Side-chain replacements in a minibinder against a Xanthomonadales DUF2383 domain-containing protein

The target is a DUF2383 domain-containing protein from Xanthomonadales.

Target sequence: MSTTSNLKDLIELLNDGEKFYDEAATKVKTAAYADLFRRMARQKQAIASDLSARLAAYGETAPQGGTMLGSLRKFYTDMRASMTKDNEAVYVGQLEQTEDRILEAFRDDLTQSEDMELRRIAERHYPDLKRTHDEMRDLKRRLAA

Starting minibinder sequence: SLSKEKREKYEKILAELGVKYARKQGGSDSAEEIKEFGREAVEAMDDEEDVKKFIKVFRKALQ

All structures and effects described here are computational predictions, and none has been checked by experiment.

The first variant carries F58M in helix 3 of the binder, and computed binding goes down relative to the starting design, which serves as the baseline. Phe58 lies against target Leu72 and Phe75, whereas the methionine variant cannot be placed reliably on the target. Methionine is also hydrophobic, so the loss may reflect a need for the flat, rigid ring.

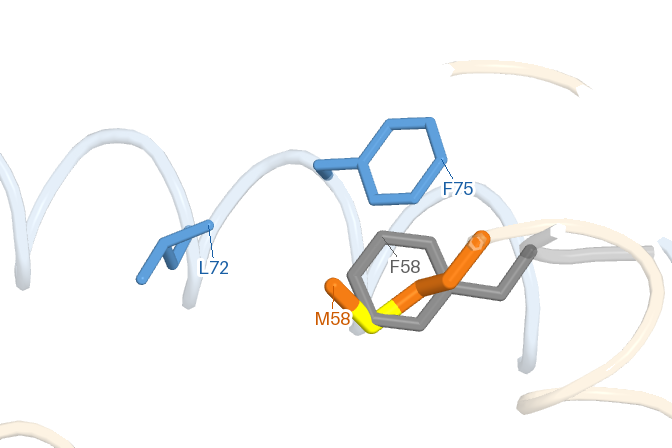
F58M beside target Leu72 and Phe75, with the old side chain in gray, the new one in orange and target residues in blue. These views use one predicted model apiece and draw its polar contacts as dashes; the description keeps to bonds found in a majority of the models.

Combining E33R, F37Y and F54V gives a large predicted loss. In the baseline, binder Glu33 touches target Leu69, Phe37 meets target Leu72 and Tyr76, and Phe54 meets target Tyr76 and Met79. The variant has no well-defined binding mode. The reversed charge, the added hydroxyl and the missing ring could each contribute.

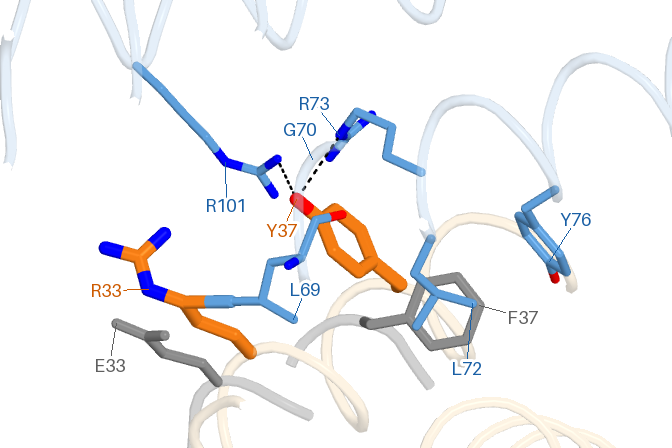
F37Y and E33R with target Leu69, Leu72, Arg73, Tyr76 and Arg101.

With A22V, E33G and A41R together, predicted affinity falls. The original binder residues contact target Met68, Leu69 and Tyr76, respectively, and the new contacts are uncertain. Larger side chains may crowd the two alanine sites, and glycine may weaken helix 2, but these effects cannot be separated.

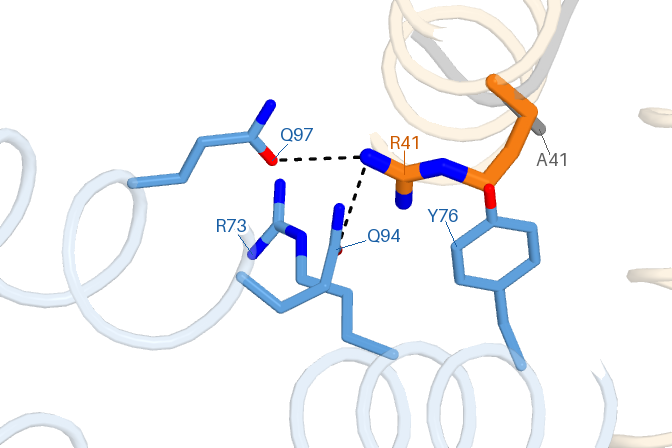
A41R with target Arg73, Tyr76, Gln94 and Gln97.

The replacement F58Y produces a predicted loss. Tyrosine retains the ring that faces target Leu72 and Phe75, yet no dependable complex emerges. Its only addition is a hydroxyl, which is probably costly to accommodate among nonpolar side chains.

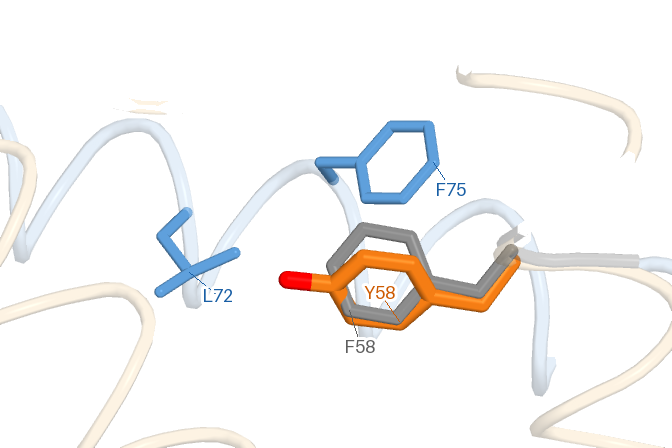
F58Y superimposed on the baseline pose, with target Leu72 and Phe75.

A61M, near the end of helix 3, lowers computed binding. Binder Ala61 rests against target Phe75, and with methionine there the binder's placement becomes uncertain. There may be too little room beside this ring for a longer side chain, even a hydrophobic one.

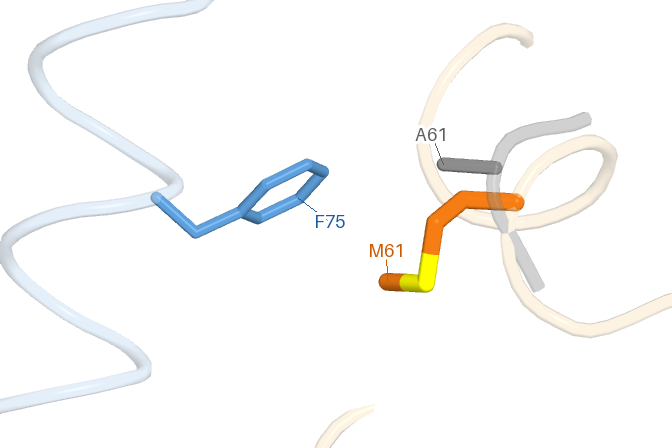
A61M beside target Phe75.

When M45V, V57I and F58L are introduced together, predicted affinity falls sharply. In the baseline, binder Met45 lies along target Arg80, Val57 touches target Met79, and Phe58 meets target Leu72 and Phe75. The variant's contacts cannot be assigned. Removal of the Phe58 ring is a plausible contributor, given F58M, although the other replacements may add to the loss.

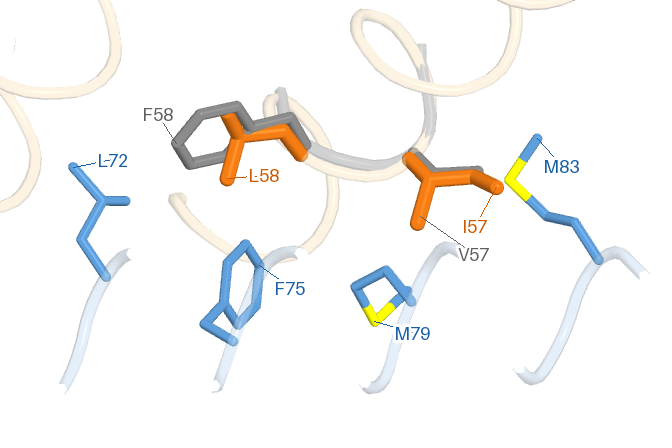
F58L and V57I overlaid on the baseline pose, with target Leu72, Phe75, Met79 and Met83.

The variant with F37A, A44L and F58E shows a large predicted loss. It removes binder rings that together cover target Leu72, Phe75 and Tyr76, and enlarges binder Ala44, which only grazes that tyrosine. No reliable arrangement is found, plausibly because so much nonpolar surface is lost and a charge is introduced in its midst.

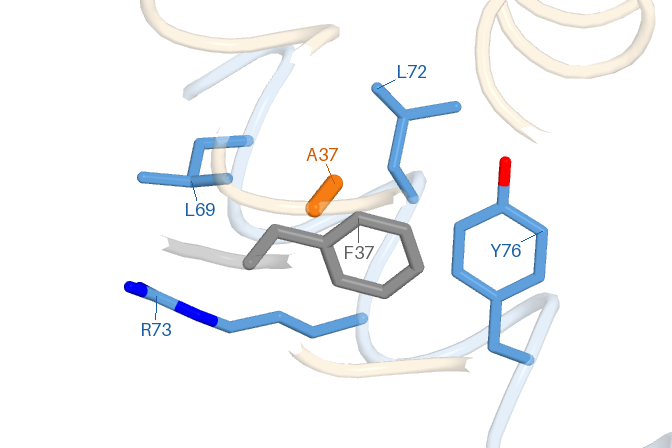
F37A with target Leu69, Leu72, Arg73 and Tyr76.

F37H, E40D and F54W together send computed binding far down. In the baseline, the binder's two phenylalanines contact target Leu72, Tyr76 and Met79, while its Glu40 forms salt bridges with target Arg73 and Arg101. The variant yields no trustworthy complex. Although the replacements look conservative, histidine is more polar, aspartate shorter and tryptophan bulkier, and any of these could spoil a close fit.

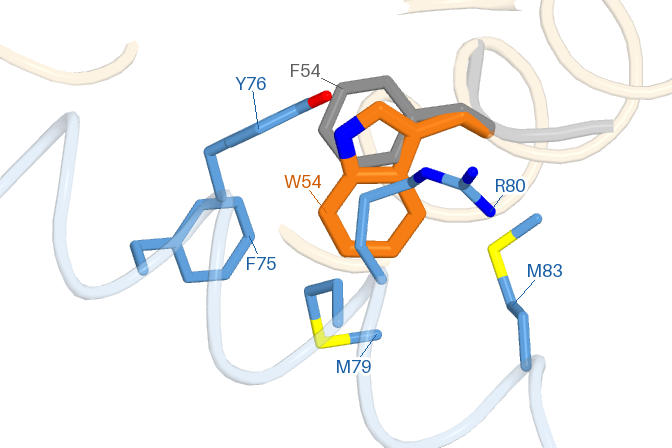
F54W superimposed on the baseline pose, with target Phe75, Tyr76, Met79, Arg80 and Met83.

D29W, in the loop between helices 1 and 2, causes a large predicted loss. Binder Asp29 touches target Met68 and hydrogen-bonds to the backbone of target Leu69, whereas the tryptophan variant has no settled position. The large indole may crowd this edge of the site or distort the loop.

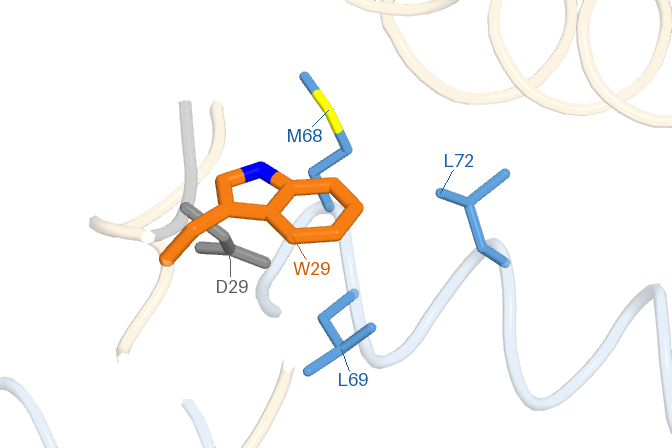
D29W with target Met68, Leu69 and Leu72.

With E40Y in helix 2, predicted affinity falls. Binder Glu40 pairs with target Arg73 and Arg101, and a neutral tyrosine cannot form these salt bridges. The variant's geometry is uncertain, but the missing negative charge is a likely cause.

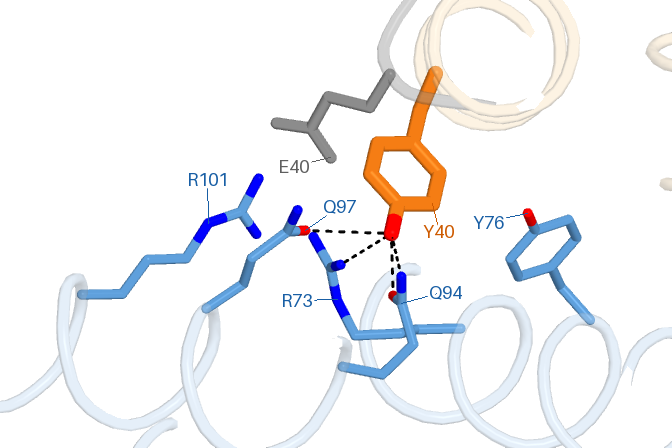
E40Y with target Arg73, Tyr76, Gln94, Gln97 and Arg101.

With E43D, also in helix 2, predicted affinity rises, and this variant replaces the starting design as the baseline. Neither glutamate nor aspartate makes a persistent target contact here, so the contacts do not explain the gain. The modelled interface does differ somewhat in the new baseline: binder Val57 now meets target Met83, Phe58 meets target Phe75 and Met79, and Asp29 no longer touches the target consistently.

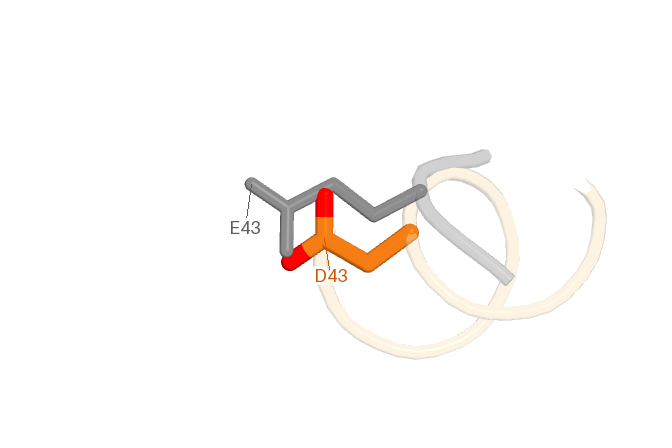
E43D, with no target residue near enough to be drawn.

V57L in helix 3 leaves computed binding essentially unchanged. Both side chains contact target Met83, suggesting that either branched hydrophobic residue can serve here. The baseline keeps valine.

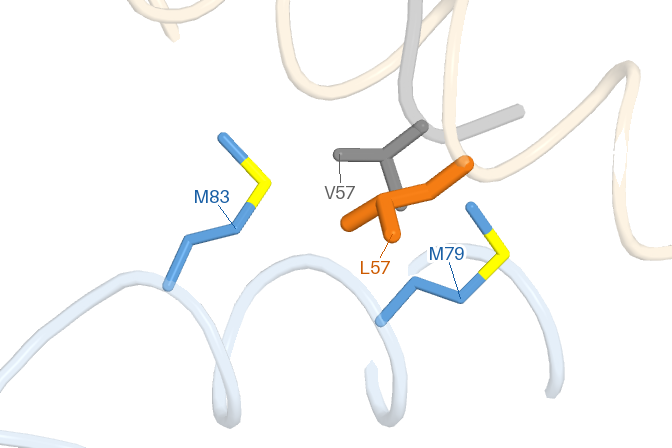
V57L with target Met79 and Met83.

F58N brings a large predicted loss. The binder ring that lies against target Phe75 and Met79 gives way to a small polar amide, and the complex is no longer well defined. Taken with the methionine and tyrosine variants, this suggests that position 58 needs both an aromatic shape and a fully nonpolar side chain.

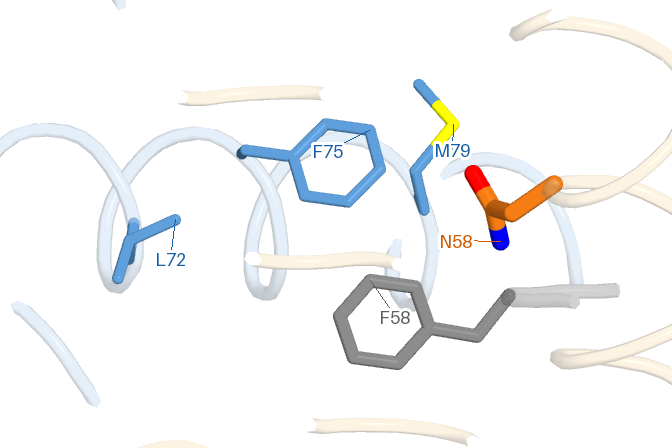
F58N with target Leu72, Phe75 and Met79.

After Y21I in helix 1, computed binding goes down steeply. Binder Tyr21 spreads across target Met68, Ser71, Leu72 and Phe75 and hydrogen-bonds to the backbone of that serine. The isoleucine variant cannot be positioned with any certainty. A shorter, branched side chain probably cannot cover the same surface.

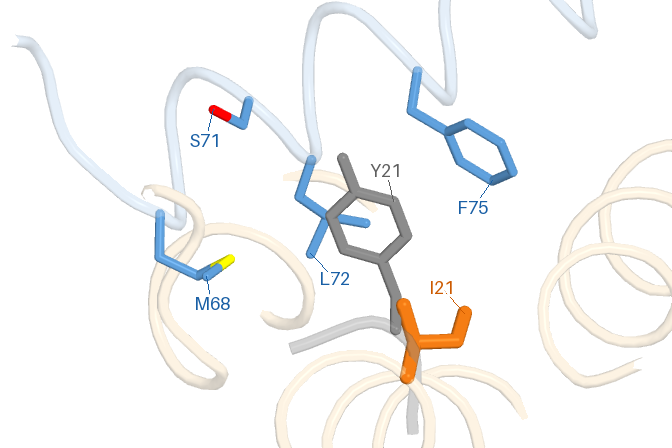
Y21I overlaid on the baseline pose, with target Met68, Ser71, Leu72 and Phe75.

With Y21F at the same position, predicted affinity holds about level, and the baseline retains tyrosine. Phenylalanine preserves the contacts with target Ser71, Leu72 and Phe75 but gives up the hydrogen bond and the contact with target Met68. The ring therefore appears to matter more than its hydroxyl.

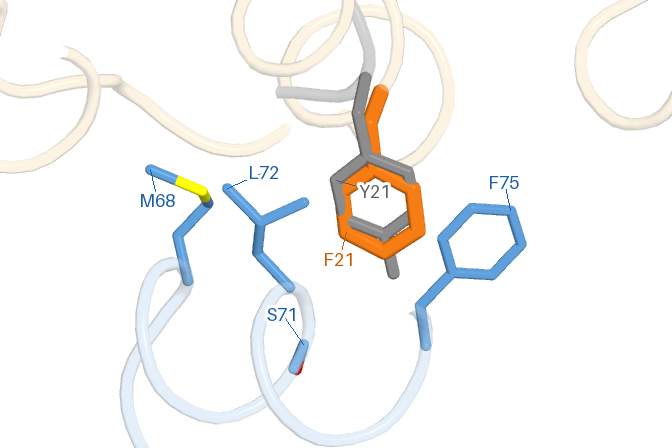
Y21F with target Met68, Ser71, Leu72 and Phe75.

Combining D29I, A31E and V57L gives a large predicted gain, and all three join E43D in the baseline. Binder Ile29 reaches target Leu69, whereas the aspartate has no lasting contact in the preceding baseline. Binder Leu57 touches target Met79 as well as Met83, and position 31 has no consistent partner before or after. Because V57L alone is neutral, the new hydrophobic contact from the loop is a plausible source of the gain, but no variant isolates it.

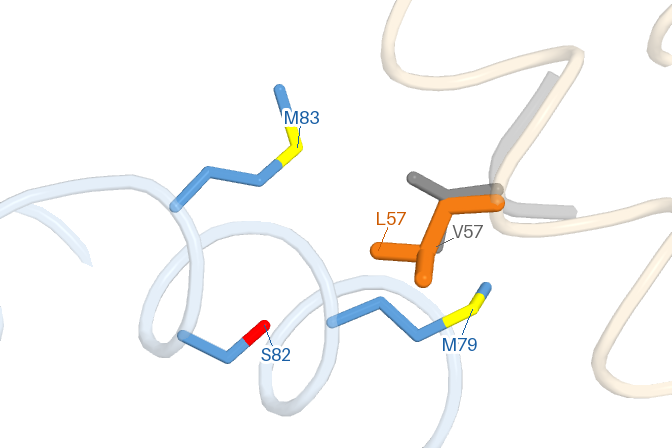
V57L with target Met79, Ser82 and Met83.

On this baseline, Y21L makes predicted affinity fall sharply. Leucine still touches target Leu72 and Phe75, but loses target Met68 and Ser71, including the hydrogen bonds to the serine's backbone and side chain. Elsewhere, binder Ala61 gains contact with target Phe75, while the backbone of binder Ala41 loses its hydrogen bond to target Tyr76. As with isoleucine, hydrophobicity alone seems a poor substitute for the ring.

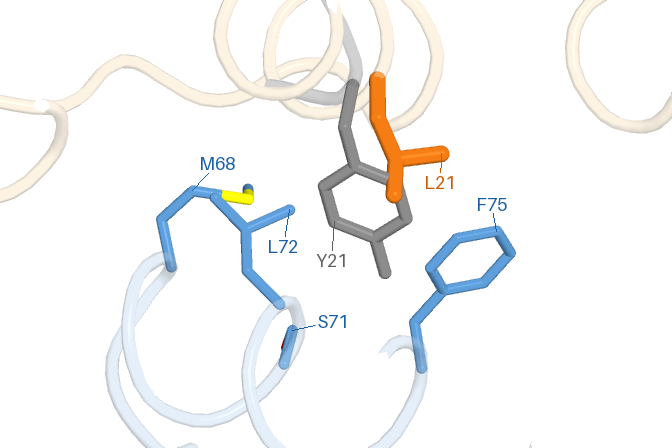
Y21L with target Met68, Ser71, Leu72 and Phe75.

With I34A in helix 2, computed binding goes up, and the replacement is carried forward. Binder Ile34 only brushes target Leu72, and alanine makes no regular target contact. The smaller residue may let neighboring side chains settle more favorably, but the contacts at this position do not account for the gain.

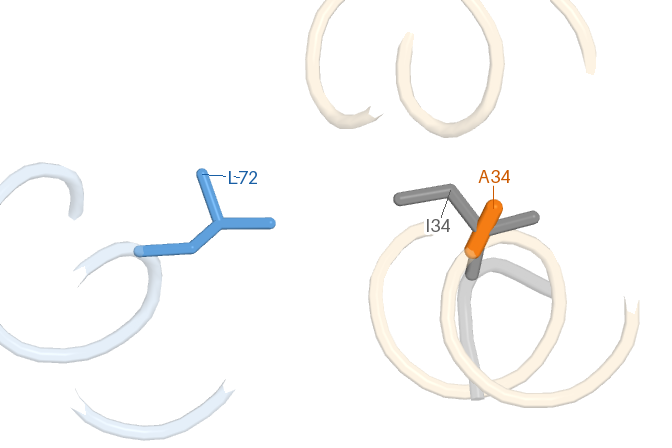
I34A beside target Leu72.

The variant carrying R7K, Y21L and I29L shows a large predicted loss and is not retained. Binder position 7 has no stable target contact with either residue, Leu21 again loses target Met68 and Ser71, and Leu29 keeps the contact that Ile29 now makes with target Met68 while adding target Leu72. Binder Phe37 and Ala44 pick up target Leu69 and Arg80, respectively, but the hydrogen bond between binder Ala41 and target Tyr76 disappears. Y21L, strongly unfavorable by itself, probably explains much of the loss, leaving the effects of the other two replacements unresolved.

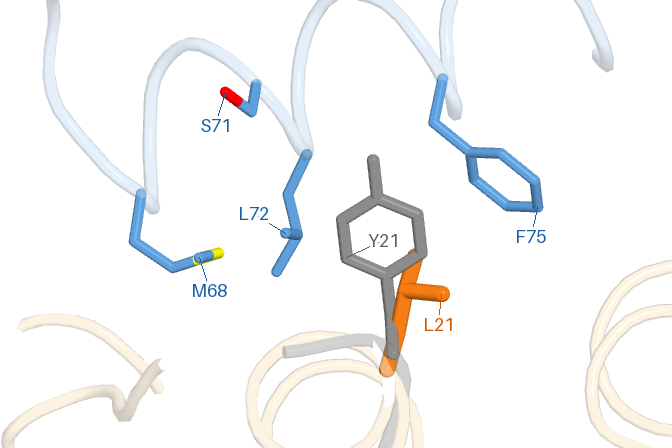
Y21L in the combined variant, with target Met68, Ser71, Leu72 and Phe75.

The best design overall carries D29I, A31E, I34A, E43D and V57L. Its predicted affinity is far above that of the starting design, and its interface is modelled with confidence.

Final minibinder sequence: SLSKEKREKYEKILAELGVKYARKQGGSISEEEAKEFGREAVDAMDDEEDVKKFIKLFRKALQ

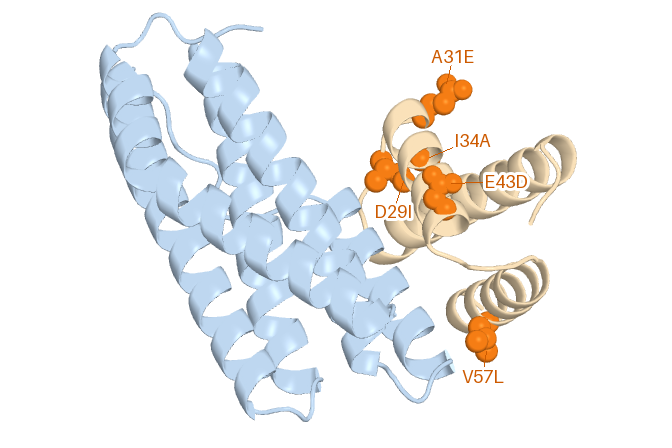
The final complex, with the target in pale blue, the binder in pale orange and side chains that differ from the start as orange spheres.

The predictions favor a binder that covers the target's helical hydrophobic stripe, from Met68 to Met83, with aromatic side chains. Binder position 21 needs a ring, either tyrosine or phenylalanine, against target Ser71, Leu72 and Phe75. Position 58 favors phenylalanine, against target Phe75 and Met79, over every alternative tried. Binder Phe37 covers target Leu72 and Tyr76, and Phe54 covers target Tyr76, Met79, Arg80 and Met83. Both appear worth keeping, although they are only ever replaced alongside other residues.

Around this core, the predictions favor negative charge opposite the target's arginines: binder Glu40 pairs with target Arg73 and Arg101, and binder Glu36 also pairs with the former. Medium-sized aliphatic residues appear to suit the ends of the stripe, with binder Ile29 at target Met68 and leucine or valine at binder position 57 next to target Met83. Binder Ala41 and Ala44 sit close against target Tyr76, and their backbones hydrogen-bond to target Tyr76 and Arg80, respectively. Binder Ala34 and Asp43 are also favored, despite having no persistent target contact.

The binder changes to avoid, on these predictions, are an aliphatic residue at position 21, a polar or non-aromatic residue at 58, tryptophan at 29, loss of the negative charge at 40, and a long side chain such as methionine at 61.